The target was the bacterial hydrogenase maturation factor HypA.

Target sequence: MSIAVNIIDILKGEMEKHDAARLKGVKLKIGELTAIEPESLRFCFEALTEGTNMEGAALTIEEISLKGKCLTCNTTFKLDRYFTTLCPRCGGKPGNLISGRELDIESMEIE

Starting nanobody, numbered sequentially along the chain: QVQLVESGGGLVQPGRSLRLSCAASGYLTVLRSRAWYRQAPGKQRELVASINIVGGTDYADSVKGRFTISRDNGKNTVYLQMNSLKPEDTAVYYCNVGDEEYWGQGTQVTVSS

All structures and binding effects described here were computed rather than measured, and remain predictions however plausible they seem.

The first mutant, R32G in CDR1, was predicted to diminish binding greatly. Binder R32 had packed against target D104 and formed a salt bridge with it, despite lying near the like charge of target K29. With glycine, the model found no reliable binding mode. Losing both the long side chain and its charge probably outweighed any relief from repulsion, and the starting design remained the running best.

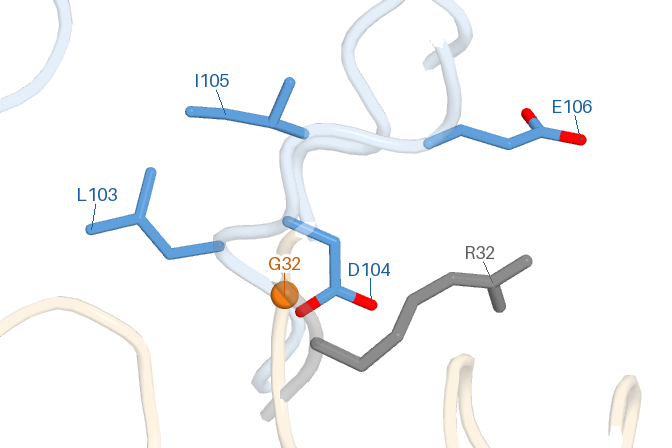
R32G beside target L103 to E106, with the old side chain in gray, the new in orange and target residues in blue. These views use one predicted model apiece and draw its polar contacts as dashes; the text goes by what most predictions agree on, which may be fewer bonds.

The CDR2 double mutant N52G and I53F was less likely to bind, by the model. Binder N52 had rested on target L103, while I53 had touched target I10, L103, D104 and I105, a largely hydrophobic patch where a helix meets a strand. The mutant could not be placed with confidence, and this result alone did not separate the two edits.

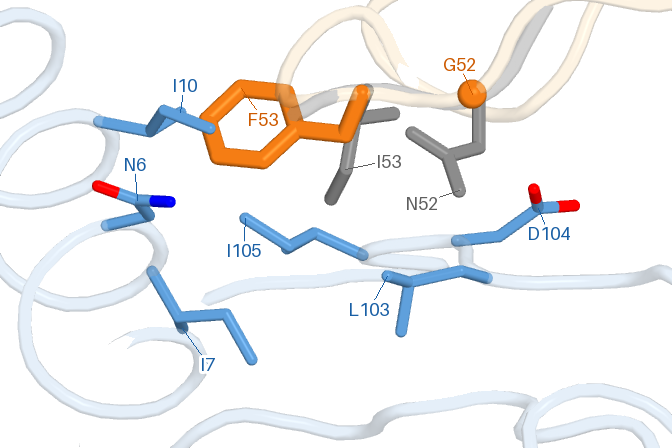
N52G and I53F laid onto the earlier design's pose, near target I10, L103 and I105.

Combining I53T with V54G was predicted to be harmful. Binder V54 had packed on target N6 and L103, next to the patch covered by I53. Both edits removed nonpolar surface, which could explain why no dependable complex emerged, although neither could be blamed individually.

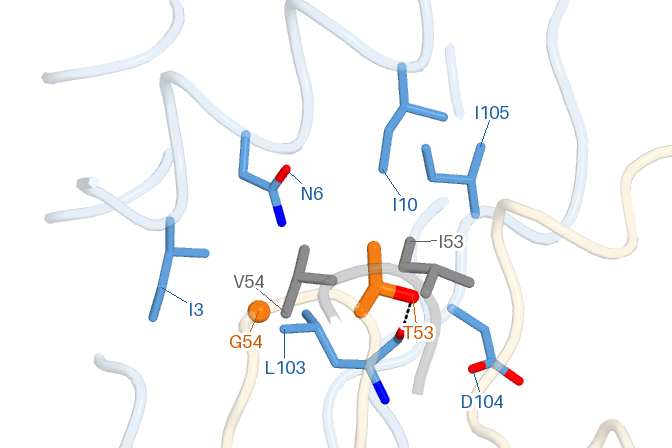
I53T and V54G near target N6, I10, L103 and I105.

I53F alone was expected to reduce affinity. Its binding geometry was again uncertain, so this edit was enough to do harm without N52G. Because phenylalanine is also hydrophobic, the result suggested that the space among target I10, L103 and I105 suited the shape of isoleucine better than a broad, rigid ring.

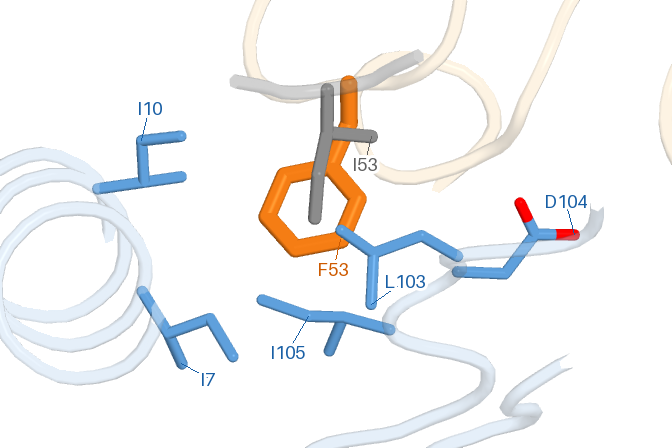
I53F among target I7, I10, L103 and I105.

The S33E mutant was expected to be a weaker binder. Binder S33 had hydrogen-bonded to target D104 through both its backbone and its side chain. Glutamate left the pose unresolved, plausibly because it brought a longer, negatively charged group up against that aspartate.

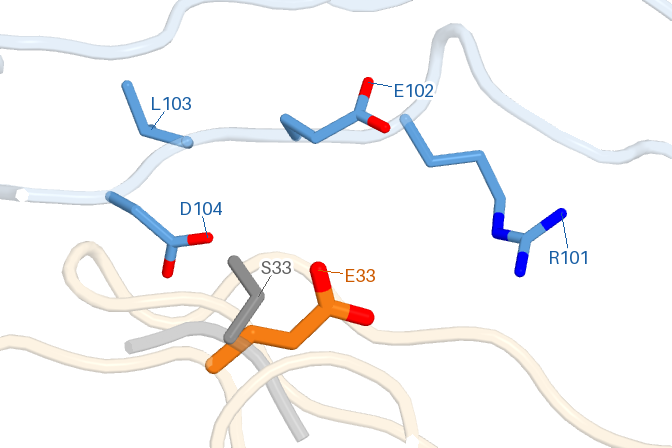
S33E beside target R101 to D104.

L31E was predicted to diminish binding. Binder L31 had packed on target E14 and I105 and made a backbone-to-backbone hydrogen bond with I105, as neighboring strands do. No convincing arrangement was found for the mutant. A carboxylate would probably be unwelcome both against the nonpolar I105 and near the acidic E14.

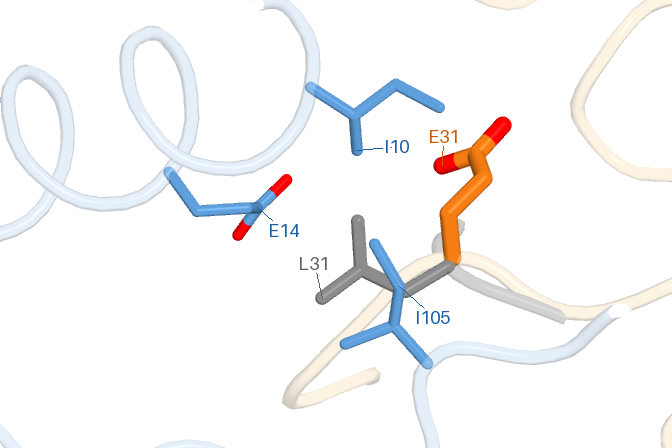
L31E near target I10, E14 and I105.

In CDR3, G98R was predicted to leave binding about the same. The glycine had only grazed target D104, and the arginine made similarly marginal contact with target R101. Binder R32 gained a salt bridge to target E106 and a hydrogen bond to its backbone, but these brought no net advantage, and the edit was not kept.

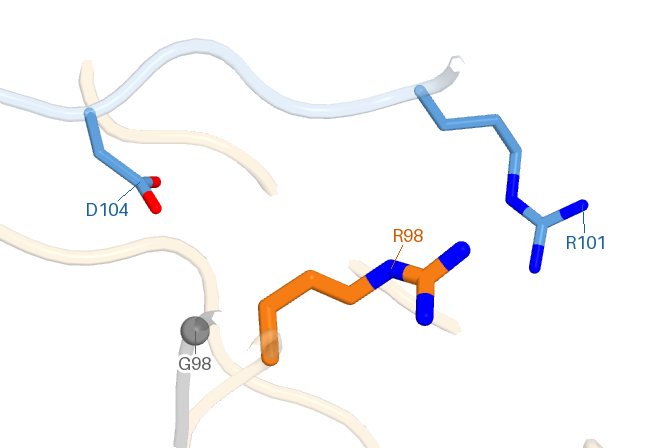
G98R near target R101 and D104.

The V54Y mutant was less likely to bind, according to the model. Valine's contacts with target N6 and L103 gave way to an ill-defined complex. As at position 53, an aromatic ring may have been too bulky for the site.

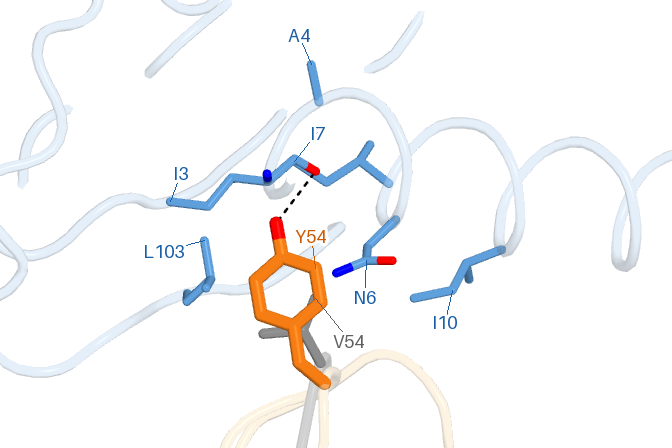
V54Y near target I3, N6, I7 and L103.

N52L was expected to reduce affinity. Binder N52 had lain against target L103, so a more hydrophobic residue might have seemed suitable, yet the mutant had no trustworthy pose. The contacts did not explain this, though the asparagine's polar group may have helped shape CDR2.

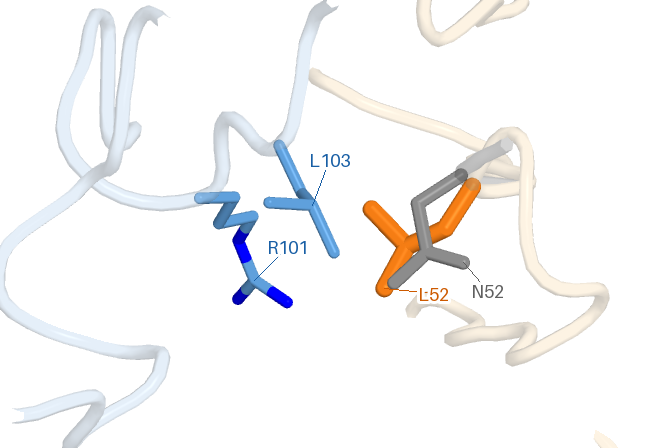
N52L beside target R101 and L103.

Together, L28M and V54L were predicted to be harmless, though no better than the running best. Binder M28 kept leucine's contact with target S107 and added M108, while L54 kept target N6 and L103 and added I3. The wider contact did not translate into a computed gain, and neither edit was carried forward.

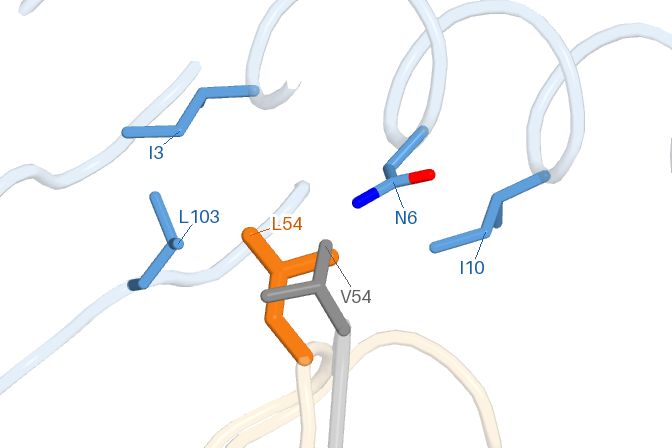
V54L near target I3, N6, I10 and L103.

Y27L was expected to have little effect on affinity. Neither residue at this CDR1 position touched the target consistently. Binder R32 picked up a hydrogen bond to the backbone of target I105, but the starting design stayed the running best.

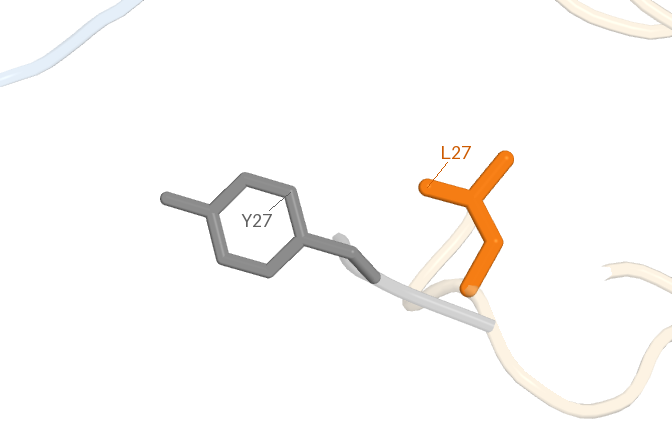
Y27L, with the old binder laid onto the new pose and no target residue close enough to draw.

The mutant carrying S33G and V54I was predicted to boost binding. Binder G33 gave up serine's side-chain hydrogen bond to target D104 but preserved the backbone one. I54 extended valine's packing on target N6 and L103 to I3, and binder R32 gained a hydrogen bond to the backbone of target E106. Fuller hydrophobic coverage or a closer approach of CDR1 could have contributed, but neither edit was tested alone. Both were kept in the new running best.

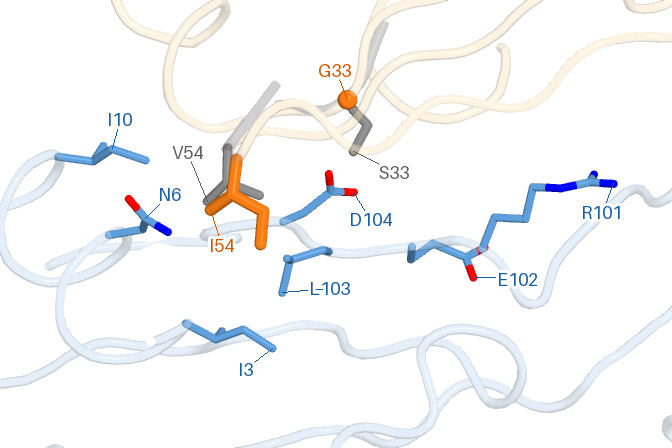
S33G and V54I with target I3, N6, L103 and D104.

Adding L28P was expected to enhance affinity. In this background binder L28 no longer had a stable target contact, and proline made none either. Elsewhere, binder framework residue L47 came to pack on target R101. The effect was presumably indirect, perhaps because proline restricted CDR1 to a favorable shape. This mutant became the running best.

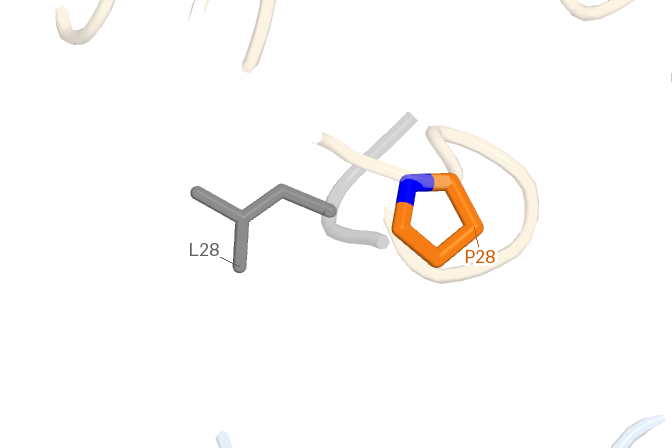
L28P, with the old binder laid onto the new pose and no target residue within drawing range.

D58Y in CDR2 was predicted to be helpful. Binder D58 had formed a salt bridge with target R101, whereas tyrosine packed on target L33 and L97. Binder S50 also gained a hydrogen bond to R101, so the arginine still had a polar partner. Covering two leucines with the ring apparently outweighed the lost ion pair, and the edit joined the running best.

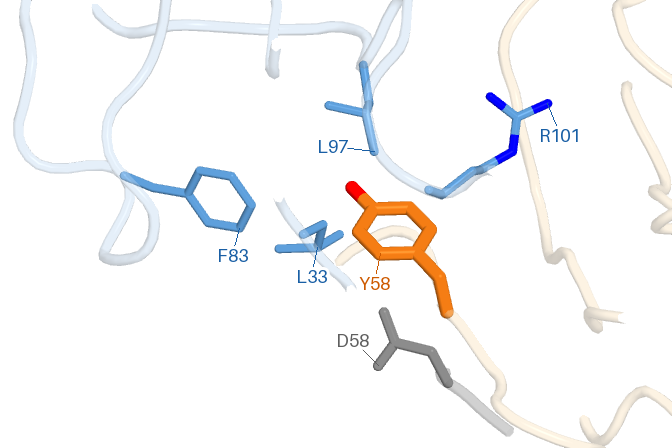
D58Y near target L33, F83, L97 and R101.

With L31P and G33R together, the nanobody was far less likely to bind, by the model. Both original residues had made backbone hydrogen bonds, binder L31 to target I105 and G33 to target D104, and the mutant could not be positioned reliably. Proline lacks the amide hydrogen that such pairing can require, and arginine may have crowded the target strand, but their separate effects were unknown.

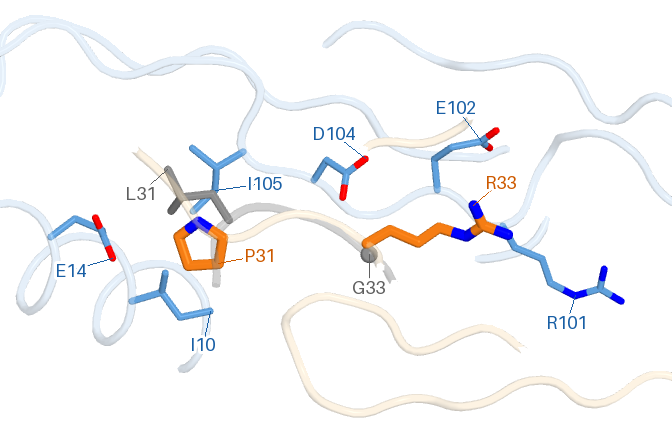
L31P and G33R near target E14, R101, D104 and I105.

L31Y was predicted to be harmful. Tyrosine retained leucine's packing on target E14 and I105 and the backbone bond to I105, and even added a hydrogen bond to E14. The contacts therefore did not account for the decline, although the larger ring may have fitted less comfortably. Leucine was retained.

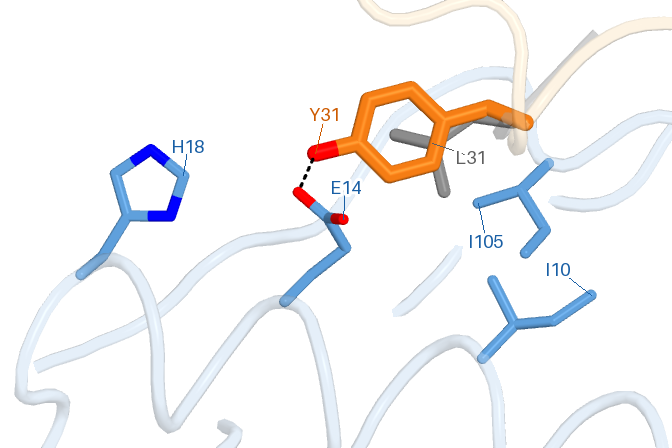
L31Y near target I10, E14, H18 and I105.

The I54Y mutant was expected to be a much weaker binder. Isoleucine had packed on target I3, N6 and L103. Tyrosine kept I3 and N6, touched target S2 and hydrogen-bonded to the backbone of target M1, but lost L103. Binder V30 gained contact with target I10, without rescuing the mutant. Consistent with V54Y, the ring seemed unable to occupy the space between helix and strand.

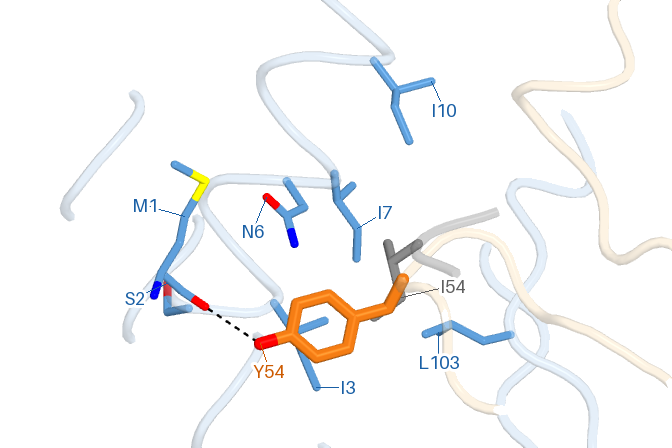
I54Y near target M1, S2, I3, N6 and L103.

I54L was predicted to make essentially no difference to binding. Leucine preserved the contacts with target I3, N6 and L103 and also reached I7. The site appeared to accept either aliphatic isomer, and the running best kept isoleucine.

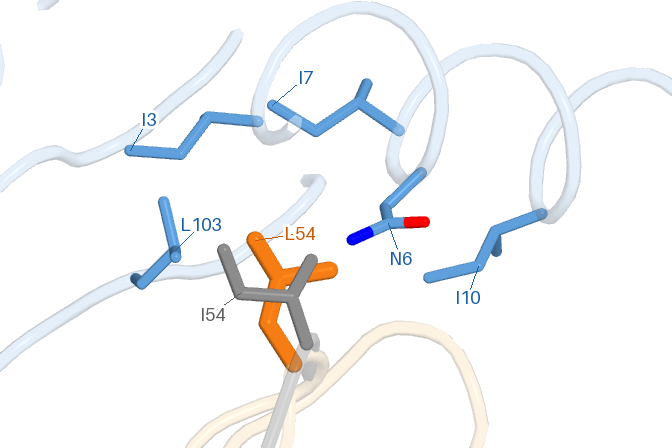
I54L among target I3, N6, I7 and L103.

Pairing G33S with I54D was expected to reduce affinity sharply. Binder S33 kept the backbone bond to target D104 and added hydrogen bonds to D104 and the backbone of target L103. D54 touched only L103, losing target I3 and N6, and binder Y58 lost its contact with target L33. Since serine had been tolerated in the starting design, a charge on the hydrophobic patch was the likelier cause, though the edits were not separated.

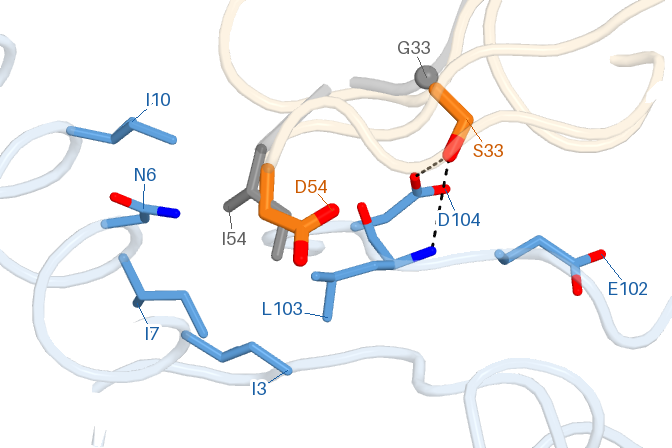
G33S and I54D near target I3, N6, L103 and D104.

The best design overall carried L28P, S33G, V54I and D58Y. It was expected to be a much stronger binder than the starting nanobody, with moderate confidence in its modelled interface.

Final sequence: QVQLVESGGGLVQPGRSLRLSCAASGYPTVLRGRAWYRQAPGKQRELVASINIIGGTYYADSVKGRFTISRDNGKNTVYLQMNSLKPEDTAVYYCNVGDEEYWGQGTQVTVSS

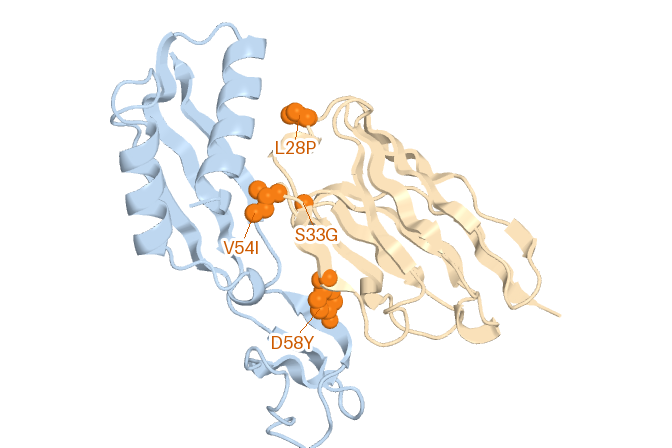
The final complex, with the target in pale blue, the binder in pale orange and side chains that differ from the start as orange spheres.

The predictions favored a binder that lay along the target strand from L103 to E106 and covered the adjacent helix. In CDR1, this meant backbone hydrogen bonds from positions 31 to 33, leucine at 31 against target E14 and I105, arginine at 32 beside the acidic D104 and E106, and a small residue at 33. Proline at 28 was preferred despite making no steady contact. In CDR2, the model favored asparagine at 52, isoleucine at 53, and isoleucine or leucine at 54 over target I3, N6, I10, L103 and I105. Tyrosine at 58 covered target L33 and L97, while binder Y37 and S50 supplied hydrogen bonds to target R101.

The predictions argued against removing the arginine at 32, placing aromatic rings at 31, 53 or 54, and introducing acidic residues at 31, 33 or, probably, 54. Extra hydrogen bonds or contacts alone did not reliably improve predicted binding, and the fit of each side chain to its site appeared to matter more.